Client: One residue of this target holds my eye: a phenylalanine in a loop, a greasy aromatic ring beside a run of backbone that a binder strand could pair with. The target is the tRNA threonylcarbamoyladenosine biosynthesis protein TsaE from a Planctomycetaceae bacterium, and the binder is a 66-residue minibinder. These are the starting sequences.

Target: MEHTYLSQSLADTHKLAERFVKSIPEGTTIALLGTLGAGKTAFVQGVGLASGITANSITSPTFVLCNEYVGTQSIYHLDAYRLADSDEFSQLGPEEMYQSKHYVFIEWADRVVDCLPREYITIQINIKSHDSRLFVVSSTDTLEQKVKRWMDSISNE
Starting binder: LRILGSEPKTKAAREIERQILEFYEENPDDDDVNELEVEVDGIIKEITFRRIDGKVIVYHIRHYPA

This is the structural model for those sequences.
Amino acid sequence: MEHTYLSQSLADTHKLAERFVKSIPEGTTIALLGTLGAGKTAFVQGVGLASGITANSITSPTFVLCNEYVGTQSIYHLDAYRLADSDEFSQLGPEEMYQSKHYVFIEWADRVVDCLPREYITIQINIKSHDSRLFVVSSTDTLEQKVKRWMDSISNE
Amino acid sequence: LRILGSEPKTKAAREIERQILEFYEENPDDDDVNELEVEVDGIIKEITFRRIDGKVIVYHIRHYPA
Repeated sequence: MEHTYLSQSLADTHKLAERFVKSIPEGTTIALLGTLGAGKTAFVQGVGLASGITANSITSPTFVLCNEYVGTQSIYHLDAYRLADSDEFSQLGPEEMYQSKHYVFIEWADRVVDCLPREYITIQINIKSHDSRLFVVSSTDTLEQKVKRWMDSISNE
Repeated sequence: LRILGSEPKTKAAREIERQILEFYEENPDDDDVNELEVEVDGIIKEITFRRIDGKVIVYHIRHYPA
């Protein structure tokens, strides 16, 4: 099932991320899709803030394949953009990350579909205007109730 | 020598780039996986990197408070 949220500012994106942390359990893997500049890293920065990680320590991972941020809730932030194939991604050891208590965010995850875990959330971010982004959220069946609670929590304000 | 895909946008990114470049000035023939530790603004960065075909790839940075 698809859920949508229109963010009209960085503050809106960070509020969505705060509600994510309250609703989505530790150890969940998230596939982040969207063009360069769509807001993928800004969402992760919002999750980091809500997880006790300094927001300015979370940067775009474009020159780094995996950034691990340690906090009250820890994060693996991976970027598949530069990878030639799923075999290169597998060399990073993603299975161990999926089984950890970290959130695992994978940017450009459509390049490594074969290596995604059995259970994950997909977030597609579409640019709608200079300041607005449409978040399109779906998940594997086992996570749908948690995603619904997350998305309902932001819609009831 | 360029770190692939990098334009250092933060103080931490610039310091990481500087130390990796210094590593290869001191170790011009090293193509193995190497690790560095850098502290910037109270955050320790543990960096795992390698040079492949004249380009530096940073595989992993672990960020944690000092």

How does the starting design sit on it?

Consultant: That phenylalanine is the target's Phe63. In the model, the binder's Ile3, Ser6 and Val58 lie against it. The binder's third strand, residues 58 to 64, runs along the target's residues 63 to 70, with backbone hydrogen bonds to the target's Leu65, Cys66, Glu68 and Val70. Binder Arg62 also forms a salt bridge with the target's Glu68, and binder His63 hydrogen-bonds to the target's Asn67. All of this, structures and outcomes alike, is computed; no assay has tested any of it.

Client: The first trial is A13E, in the binder's first helix. It swaps a tiny side chain for a long, negatively charged one. What happens?

Consultant: A13E is predicted to bind better than the start, so it becomes the parent. Ala13 has no steady contact with the target, whereas Glu13 lies against the target's Phe63. Binder residues Pro8, Glu17 and Ile61 now touch that ring too. The likely reason is size: glutamate has the length to reach a ring that alanine can't.

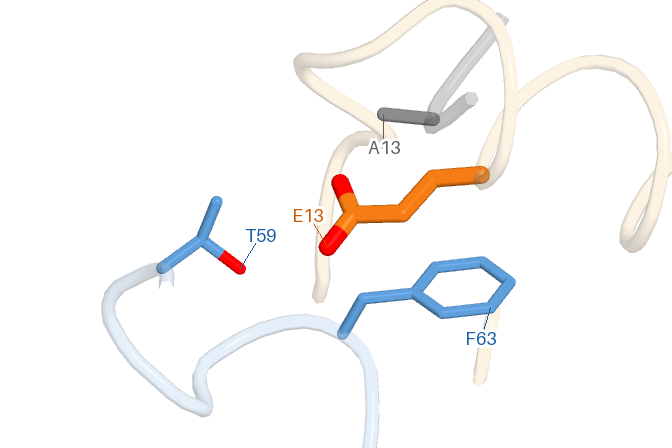
Close-up of A13E, with the old side chain in gray, the new one in orange and the target's Thr59 and Phe63 in blue. Each close-up shows one of several predicted models, with close polar atoms joined by dashes; the text goes by what most predictions agree on, which may be fewer bonds.

Client: Next, E17D, one turn further along the same helix. The charge stays and the side chain gets shorter. Does that matter?

Consultant: It is predicted to weaken binding, and the parent keeps Glu17. Glu17 rests on the target's Phe63, while Asp17 has no steady contact. Binder Pro8 and Ile16 also come away from Phe63, and binder Ile57 leaves the target's Leu65. Since the charge is unchanged, the lost length is the probable cause.

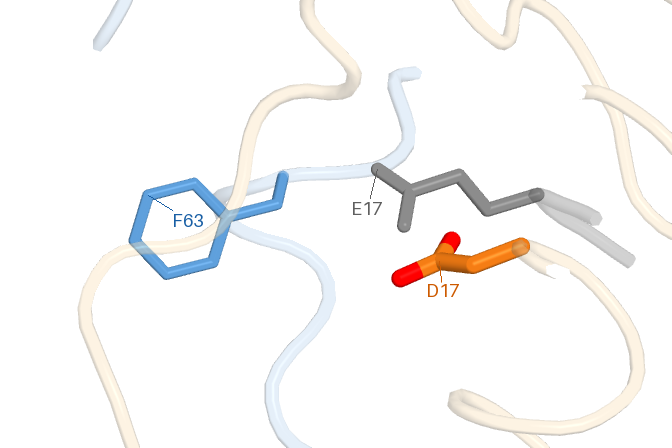
Close-up of E17D beside the target's Phe63.

Client: The same kind of shortening can be tried in the loop before that helix: E7D. How does it fare?

Consultant: It comes out about level with the parent in the prediction and isn't carried forward. Neither Glu7 nor Asp7 has a steady contact with the target. Elsewhere, binder Tyr59 gains the target's Leu65 and binder Glu17 loses Phe63. With the charge kept and no contact at stake, a small effect is unsurprising.

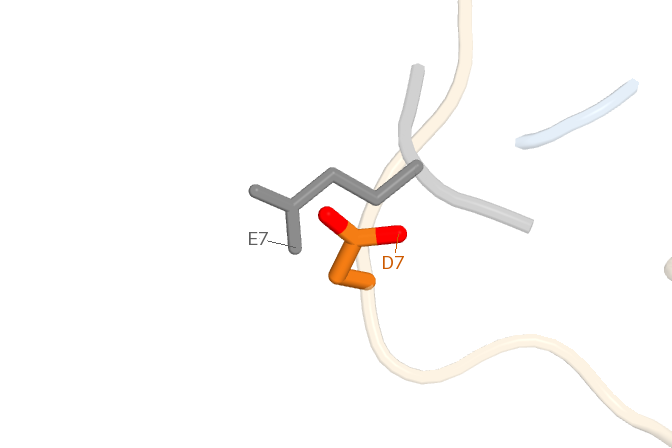
Close-up of E7D, where no target residue is near enough to be drawn.

Client: Now two replacements together: L1Y at the start of the chain and H63L in the third strand. Where does the pair land?

Consultant: Far behind the parent in the prediction, so neither is kept. Leu1 has no steady contact to lose. His63 has several: a hydrogen bond to the target's Asn67, packing on Asn67 and Tyr69, and backbone bonds with Glu68 and Val70. With the pair in place, the complex can't be placed with confidence, so there are no new contacts to compare. Leucine's side chain can't hydrogen-bond, which may hurt beside a polar asparagine, but this trial doesn't separate the two replacements.

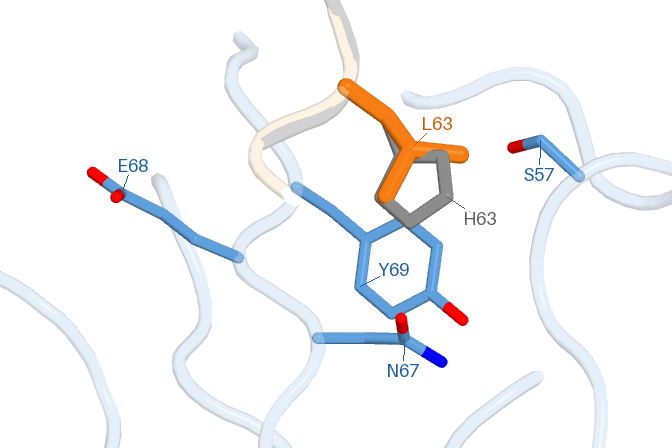
Close-up of H63L, with the target's Ser57, Asn67, Glu68 and Tyr69.

Client: Then I61Y, in the middle of that strand, trading a branched aliphatic side chain for a larger aromatic one. Better or worse?

Consultant: I61Y is predicted to bind far worse, and Ile61 stays. In the parent, Ile61 packs on the target's Phe63 and Val64, and its backbone bonds with Cys66 and Glu68. With Tyr61, the model no longer settles on a dependable arrangement. Tyrosine is bulkier and carries a polar hydroxyl, so it may simply not fit where isoleucine does.

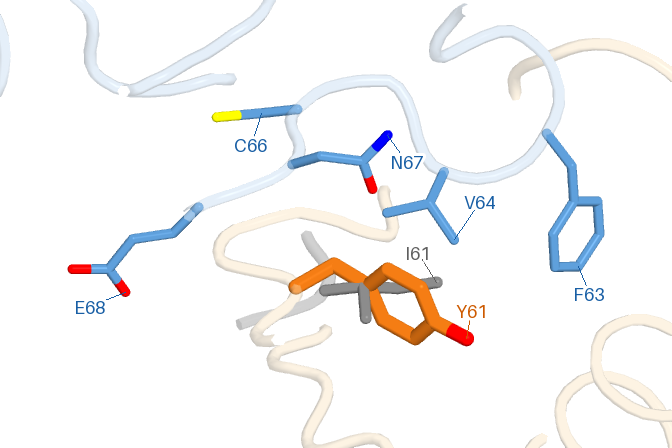
Close-up of I61Y, with the target's Phe63, Val64, Cys66, Asn67 and Glu68.

Client: The next trial pairs I3V, a slight trim in the first loop, with R62Y, which puts an aromatic in place of a positive charge. What does the prediction say?

Consultant: Together they are predicted to diminish binding, and the parent stands. Val3 still packs on the target's Phe63, as Ile3 did. Tyr62 still touches the target's Glu68 and Val70, but the salt bridge to Glu68 is gone. Binder His60 also trades the target's Tyr76 for Cys66. Losing a positive charge opposite a glutamate is a plausible cost, though the trial can't assign the result to either replacement.

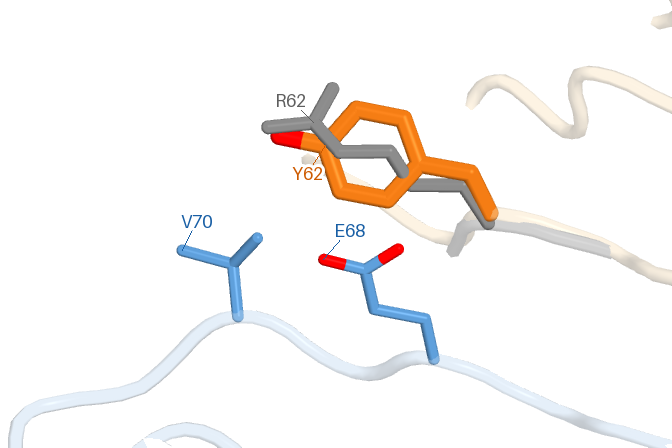
Close-up of R62Y, with the target's Glu68 and Val70.

Client: Three at once now: L4A and S6A in the first loop, and R51L in the second strand. All three take away bulk, polarity or charge. And the outcome?

Consultant: The trio comes out ahead in the prediction, and all three replacements go into the new parent. Ser6 packs on the target's Thr62; Ala6 does too, and adds a backbone hydrogen bond with it. Ala4 grazes the target's Phe63, which Leu4 doesn't steadily touch. Position 51 has no steady contact either way, and binder Ile57 loses the target's Leu65. The small alanine may let the loop sit closer to Thr62, but the gain belongs to the trio, not to any one member.

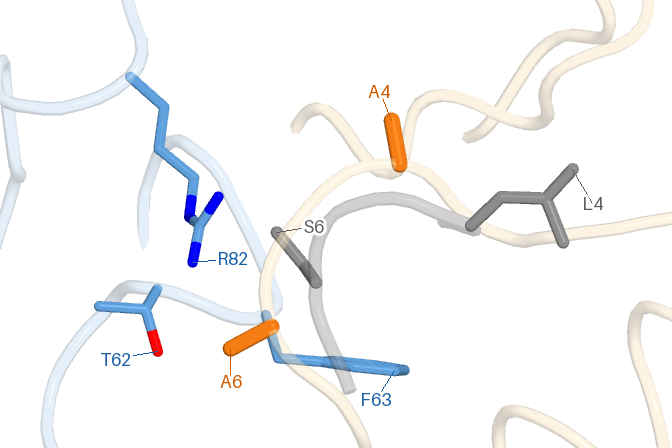
Close-up of S6A and L4A, with the target's Thr62, Phe63 and Arg82.

Client: On to E35T, in the binder's first strand, where a charge gives way to a small polar group. Any effect?

Consultant: Next to none: the prediction puts it roughly even with the parent, which is left as it was. Neither Glu35 nor Thr35 has a steady contact with the target. Away from the interface, a change of charge probably has little to act on.

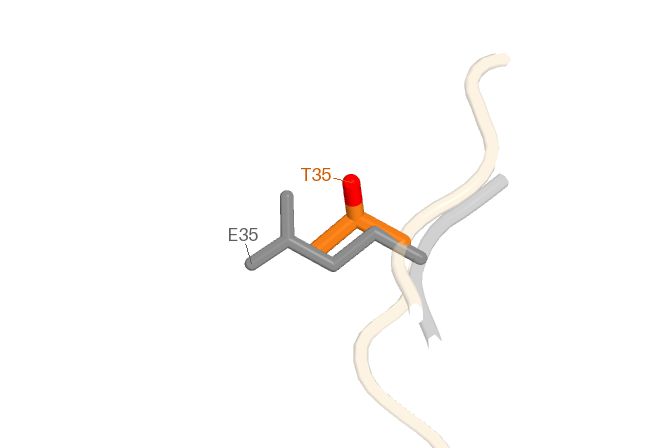
Close-up of E35T, where no target residue is near enough to be drawn.

Client: H63L returns, this time with A6Y, which puts a large aromatic in the first loop. Does the new company change anything?

Consultant: The pair is predicted to bind far worse, and both replacements are dropped. This time the contacts can be read. Leu63 still packs on the target's Asn67 and Tyr69 and keeps the backbone bonds with Glu68 and Val70, but the hydrogen bond to Asn67 is lost. Tyr6 gives up both of Ala6's contacts with the target's Thr62 and lies on Arg82 instead. Tyrosine's bulk probably pushes the loop off Thr62, yet how much each replacement costs stays open.

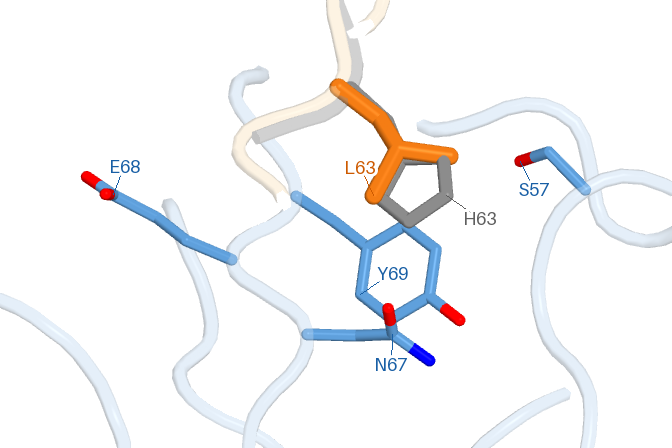
Close-up of H63L in the trial with A6Y, showing the target's Ser57, Asn67, Glu68 and Tyr69.

Client: A12H sits next to Glu13 in the first helix, and brings in a bigger, polar ring. Does it help or hurt?

Consultant: Neither, as far as the prediction can tell; binding is expected to be about the same, and Ala12 remains. Position 12 has no steady contact with the target before or after. The larger side chain seems to find nothing on the target to work with.

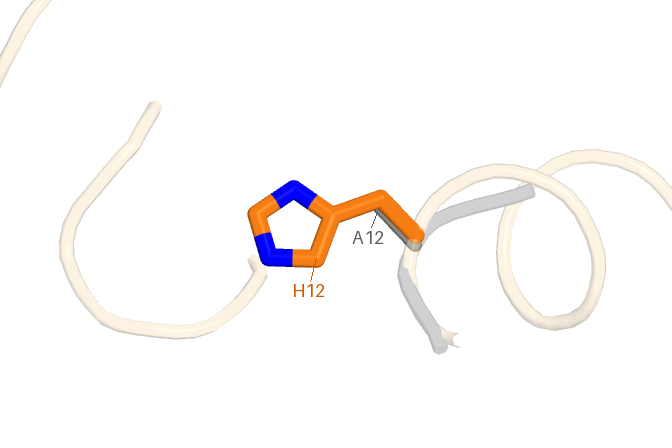
Close-up of A12H, where no target residue is near enough to be drawn.

Client: Now E17N, which removes the charge at position 17, together with Y64K at the end of the third strand. What becomes of them?

Consultant: They are predicted to weaken binding, and the parent holds. Yet the contacts look intact: Asn17 packs on the target's Phe63, where Glu17 only grazes it in this parent, and Lys64 packs on the target's Val70 as Tyr64 did. Asn17 is as short as the Asp17 tried earlier, so length alone doesn't settle contact at this position. A charged lysine may suit aliphatic Val70 less well than an aromatic ring, but the two replacements aren't separated here.

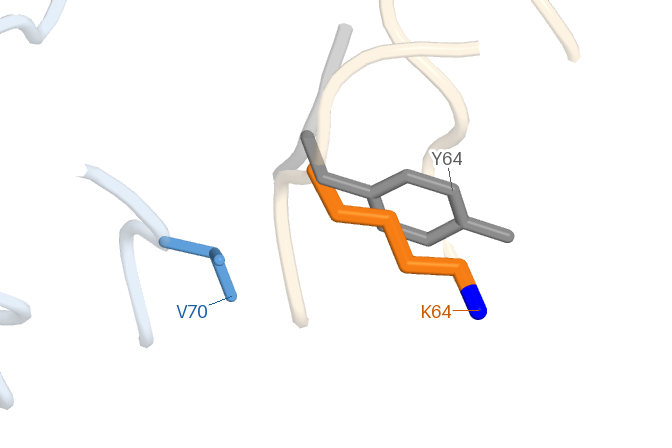
Close-up of Y64K from the trial with E17N, with the target's Val70.

Client: I3V comes back, now with P65A near the end of the chain. Two small trims. How do they do?

Consultant: Together they are predicted to strengthen binding, and both join the parent. Val3 keeps its packing on the target's Phe63, and Ala65, like Pro65, only grazes Val70. The visible change lies nearby, at the target's Asn56: binder Lys45 hydrogen-bonds to it, binder His63 packs on it, and the backbone of binder Tyr64 hydrogen-bonds to it. Tyr64 gives up Val70 in exchange. These new polar contacts may account for the gain, though which replacement brings them is unclear.

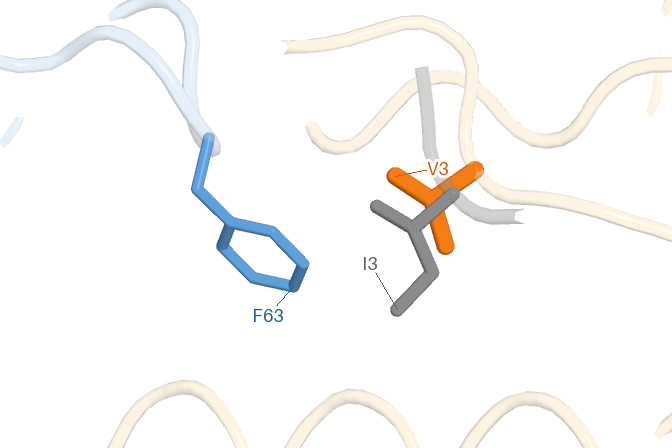
Close-up of I3V beside the target's Phe63.

Client: Another three together: E17K, reversing the charge at 17; E25D, further along the helix; and H60R in the third strand. Where do they come out?

Consultant: Behind the parent in the prediction, so none is taken up. Arg60 gains a salt bridge with the target's Glu68, where His60 had a hydrogen bond, and Lys17 still packs on Phe63. Position 25 has no steady contact in either form. Binder Tyr64 returns to the target's Val70 and Ala65 gains a backbone bond there, but all three contacts with Asn56 disappear. That loss may outweigh the new salt bridge; the trial can't say which replacement causes it.

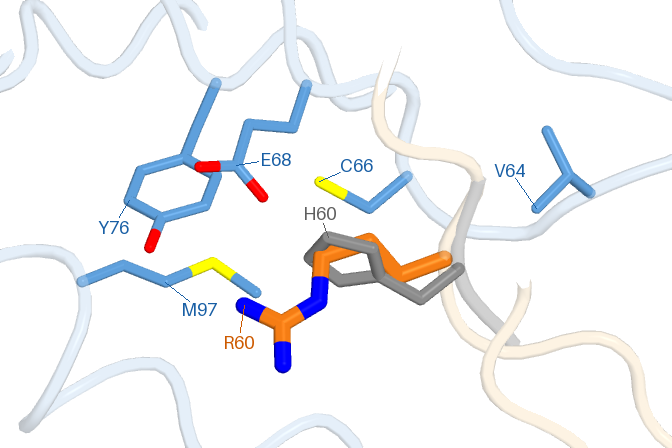
Close-up of H60R, with the target's Val64, Cys66, Glu68, Tyr76 and Met97.

Client: E17D has been tried before, but the parent has changed since. Does it read differently now?

Consultant: It is again predicted to bind worse, this time by a wide margin, and Glu17 stays. As before, Asp17 loses the target's Phe63. Here the whole binder also shifts: Ala6 loses both its contacts with the target's Thr62, and Pro8 comes off Phe63. Binder Tyr64 gains Val70, which doesn't make up for it. The shorter side chain is again the likeliest culprit, since the charge is the same.

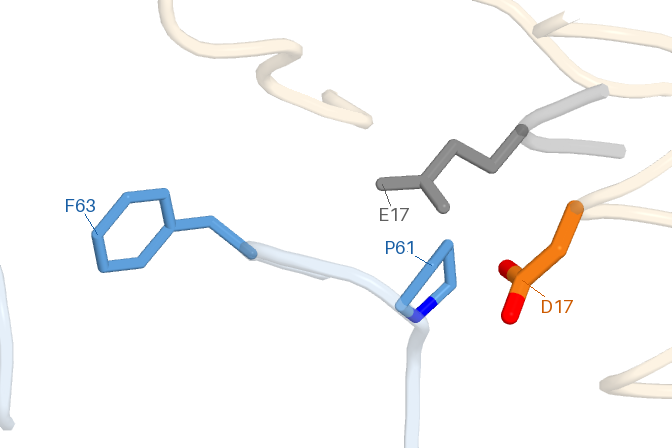
Close-up of E17D against the newer parent, with the target's Pro61 and Phe63.

Client: K45R keeps a positive charge, while R62Q removes one. What do they do as a pair?

Consultant: The pair is predicted to diminish binding, and the parent is unchanged. Lys45 hydrogen-bonds to the target's Asn56, but Arg45 has no steady contact. Gln62 still packs on the target's Glu68 and Val70 and hydrogen-bonds to Glu68, but being neutral it can't form the salt bridge. Binder Ile61 also leaves Phe63, and His63 and Tyr64 leave Asn56. Both positions lose something, so the blame can't be divided.

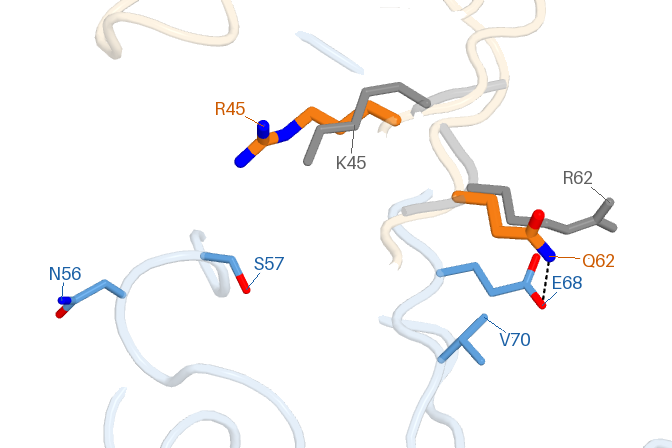
Close-up of R62Q and K45R, with the target's Asn56, Ser57, Glu68 and Val70.

Client: Y64K was tested earlier only in company. What about Y64K alone?

Consultant: On its own it is predicted to bind worse, and Tyr64 is retained. Lys64 packs on the target's Val70, but the backbone hydrogen bond from position 64 to Asn56 is lost, as are the contacts that binder Lys45 and His63 make there. A charged side chain against an aliphatic valine is probably a poor trade for that polar cluster.

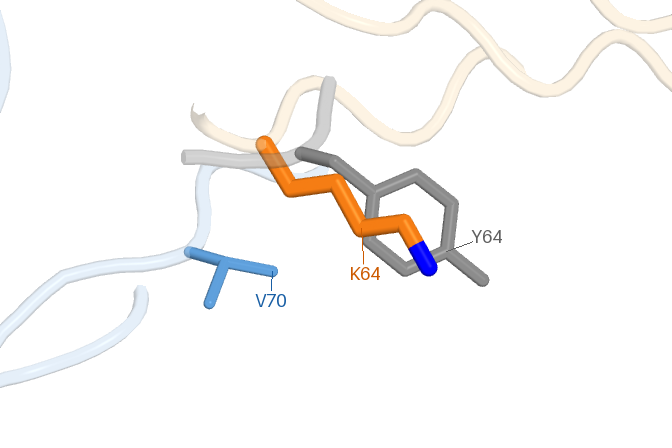
Close-up of Y64K as a single replacement, with the target's Val70.

Client: Next, V58L and Y59W, neighbors in the third strand, both made larger. Does the extra bulk pay?

Consultant: No; the pair is predicted to bind far worse, and neither goes forward. Leu58 keeps all of Val58's contacts. Trp59 touches much more than Tyr59 did: the target's Leu65, Leu78, Phe89, Leu92, Pro94 and Met97, plus a hydrogen bond to the backbone of Leu92. Against that, binder Lys45 and His63 lose Asn56, and binder Ile61 loses Phe63. The contacts don't really explain so large a drop. More contact isn't the same as a better predicted binder.

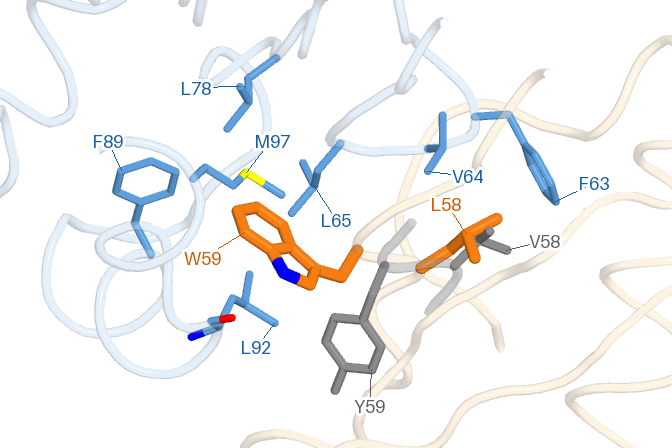
Close-up of Y59W and V58L, with the target's Phe63, Val64, Leu65, Leu78, Phe89, Leu92 and Met97.

Client: Then E7A, E17R and A65L together: a charge removed, a charge reversed, and a small residue enlarged. What is the verdict?

Consultant: The prediction has the trio weakening binding, and the parent stays. Arg17 has no steady contact with the target's Phe63, Ala7 loses the faint touch Glu7 had there, and Leu65 loses Ala65's faint touch on Val70. Binder Ile61 also leaves Phe63, and Lys45 and His63 leave Asn56. Swapping a negative charge for a positive one at 17 may disturb the fit, but three replacements share this result.

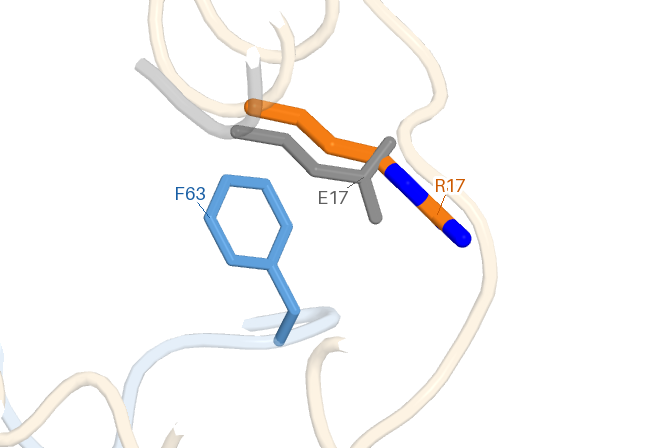
Close-up of E17R beside the target's Phe63.

Client: And I61N, which puts a polar side chain where the isoleucine sits?

Consultant: It is predicted to bind far worse, and Ile61 stays in place. The parent's Ile61 packs on the target's Phe63 and Val64, with backbone bonds to Cys66 and Glu68. With Asn61, no reliable arrangement of the complex emerges. A polar amide is likely a poor match for that greasy pocket of contacts.

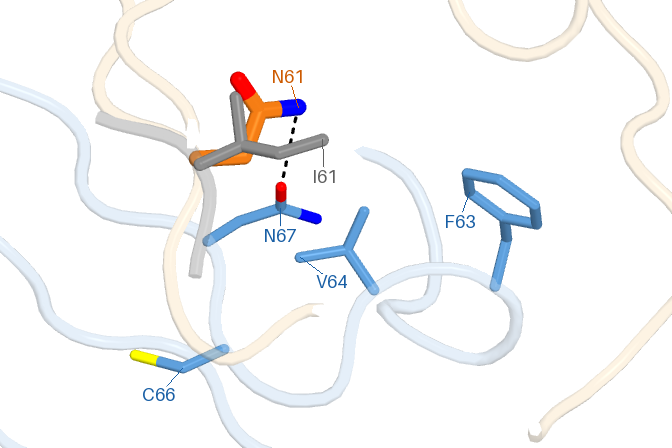
Close-up of I61N, with the target's Phe63, Val64, Cys66 and Asn67.

Client: So which design is the overall best?

Consultant: The parent that came out of the I3V and P65A trial. It carries I3V, L4A, S6A, A13E, R51L and P65A, and is predicted to bind far better than the start.

Final binder: LRVAGAEPKTKAEREIERQILEFYEENPDDDDVNELEVEVDGIIKEITFRLIDGKVIVYHIRHYAA

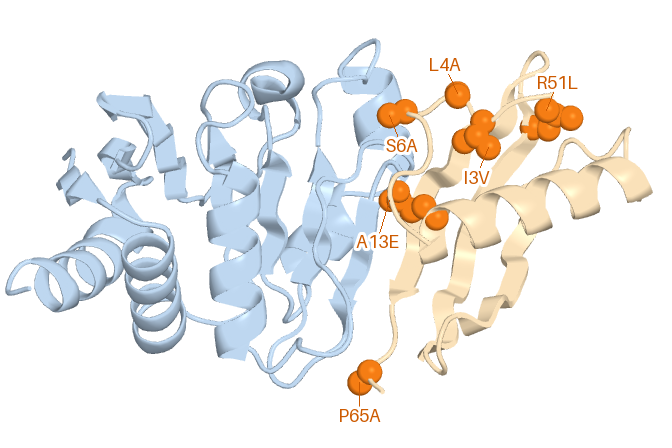
The whole final complex, with the target in pale blue, the binder in pale orange and the side chains that differ from the start as orange spheres.

Client: What, then, does this target want from a binder?

Consultant: The predictions favor a third strand that pairs with the target's residues 65 to 70 and keeps its side chains. Position 61 wants a mid-sized aliphatic: tyrosine and asparagine each fail badly in the prediction on their own. Position 64 favors tyrosine over lysine. Arginine at 62, facing the target's Glu68, and histidine at 63, facing Asn67, also look worth keeping, though their replacements were only tried in company. The same caution applies to enlarging 58 and 59.

Around the target's Phe63, the predictions favor glutamate at 13 over alanine, and glutamate at 17. Aspartate at 17 does worse alone, twice; asparagine, lysine and arginine appear only in losing combinations. Position 3 can be valine, and a small residue at 6 keeps the loop on Thr62, again judged from combined replacements.

Lysine at 45 reaches the target's Asn56, and several weaker designs lose that contact. Positions 12 and 35 look tolerant, as does 7 for aspartate. What to avoid is bulk, or a change of charge or polarity, where the parent already fits, even when it adds contacts.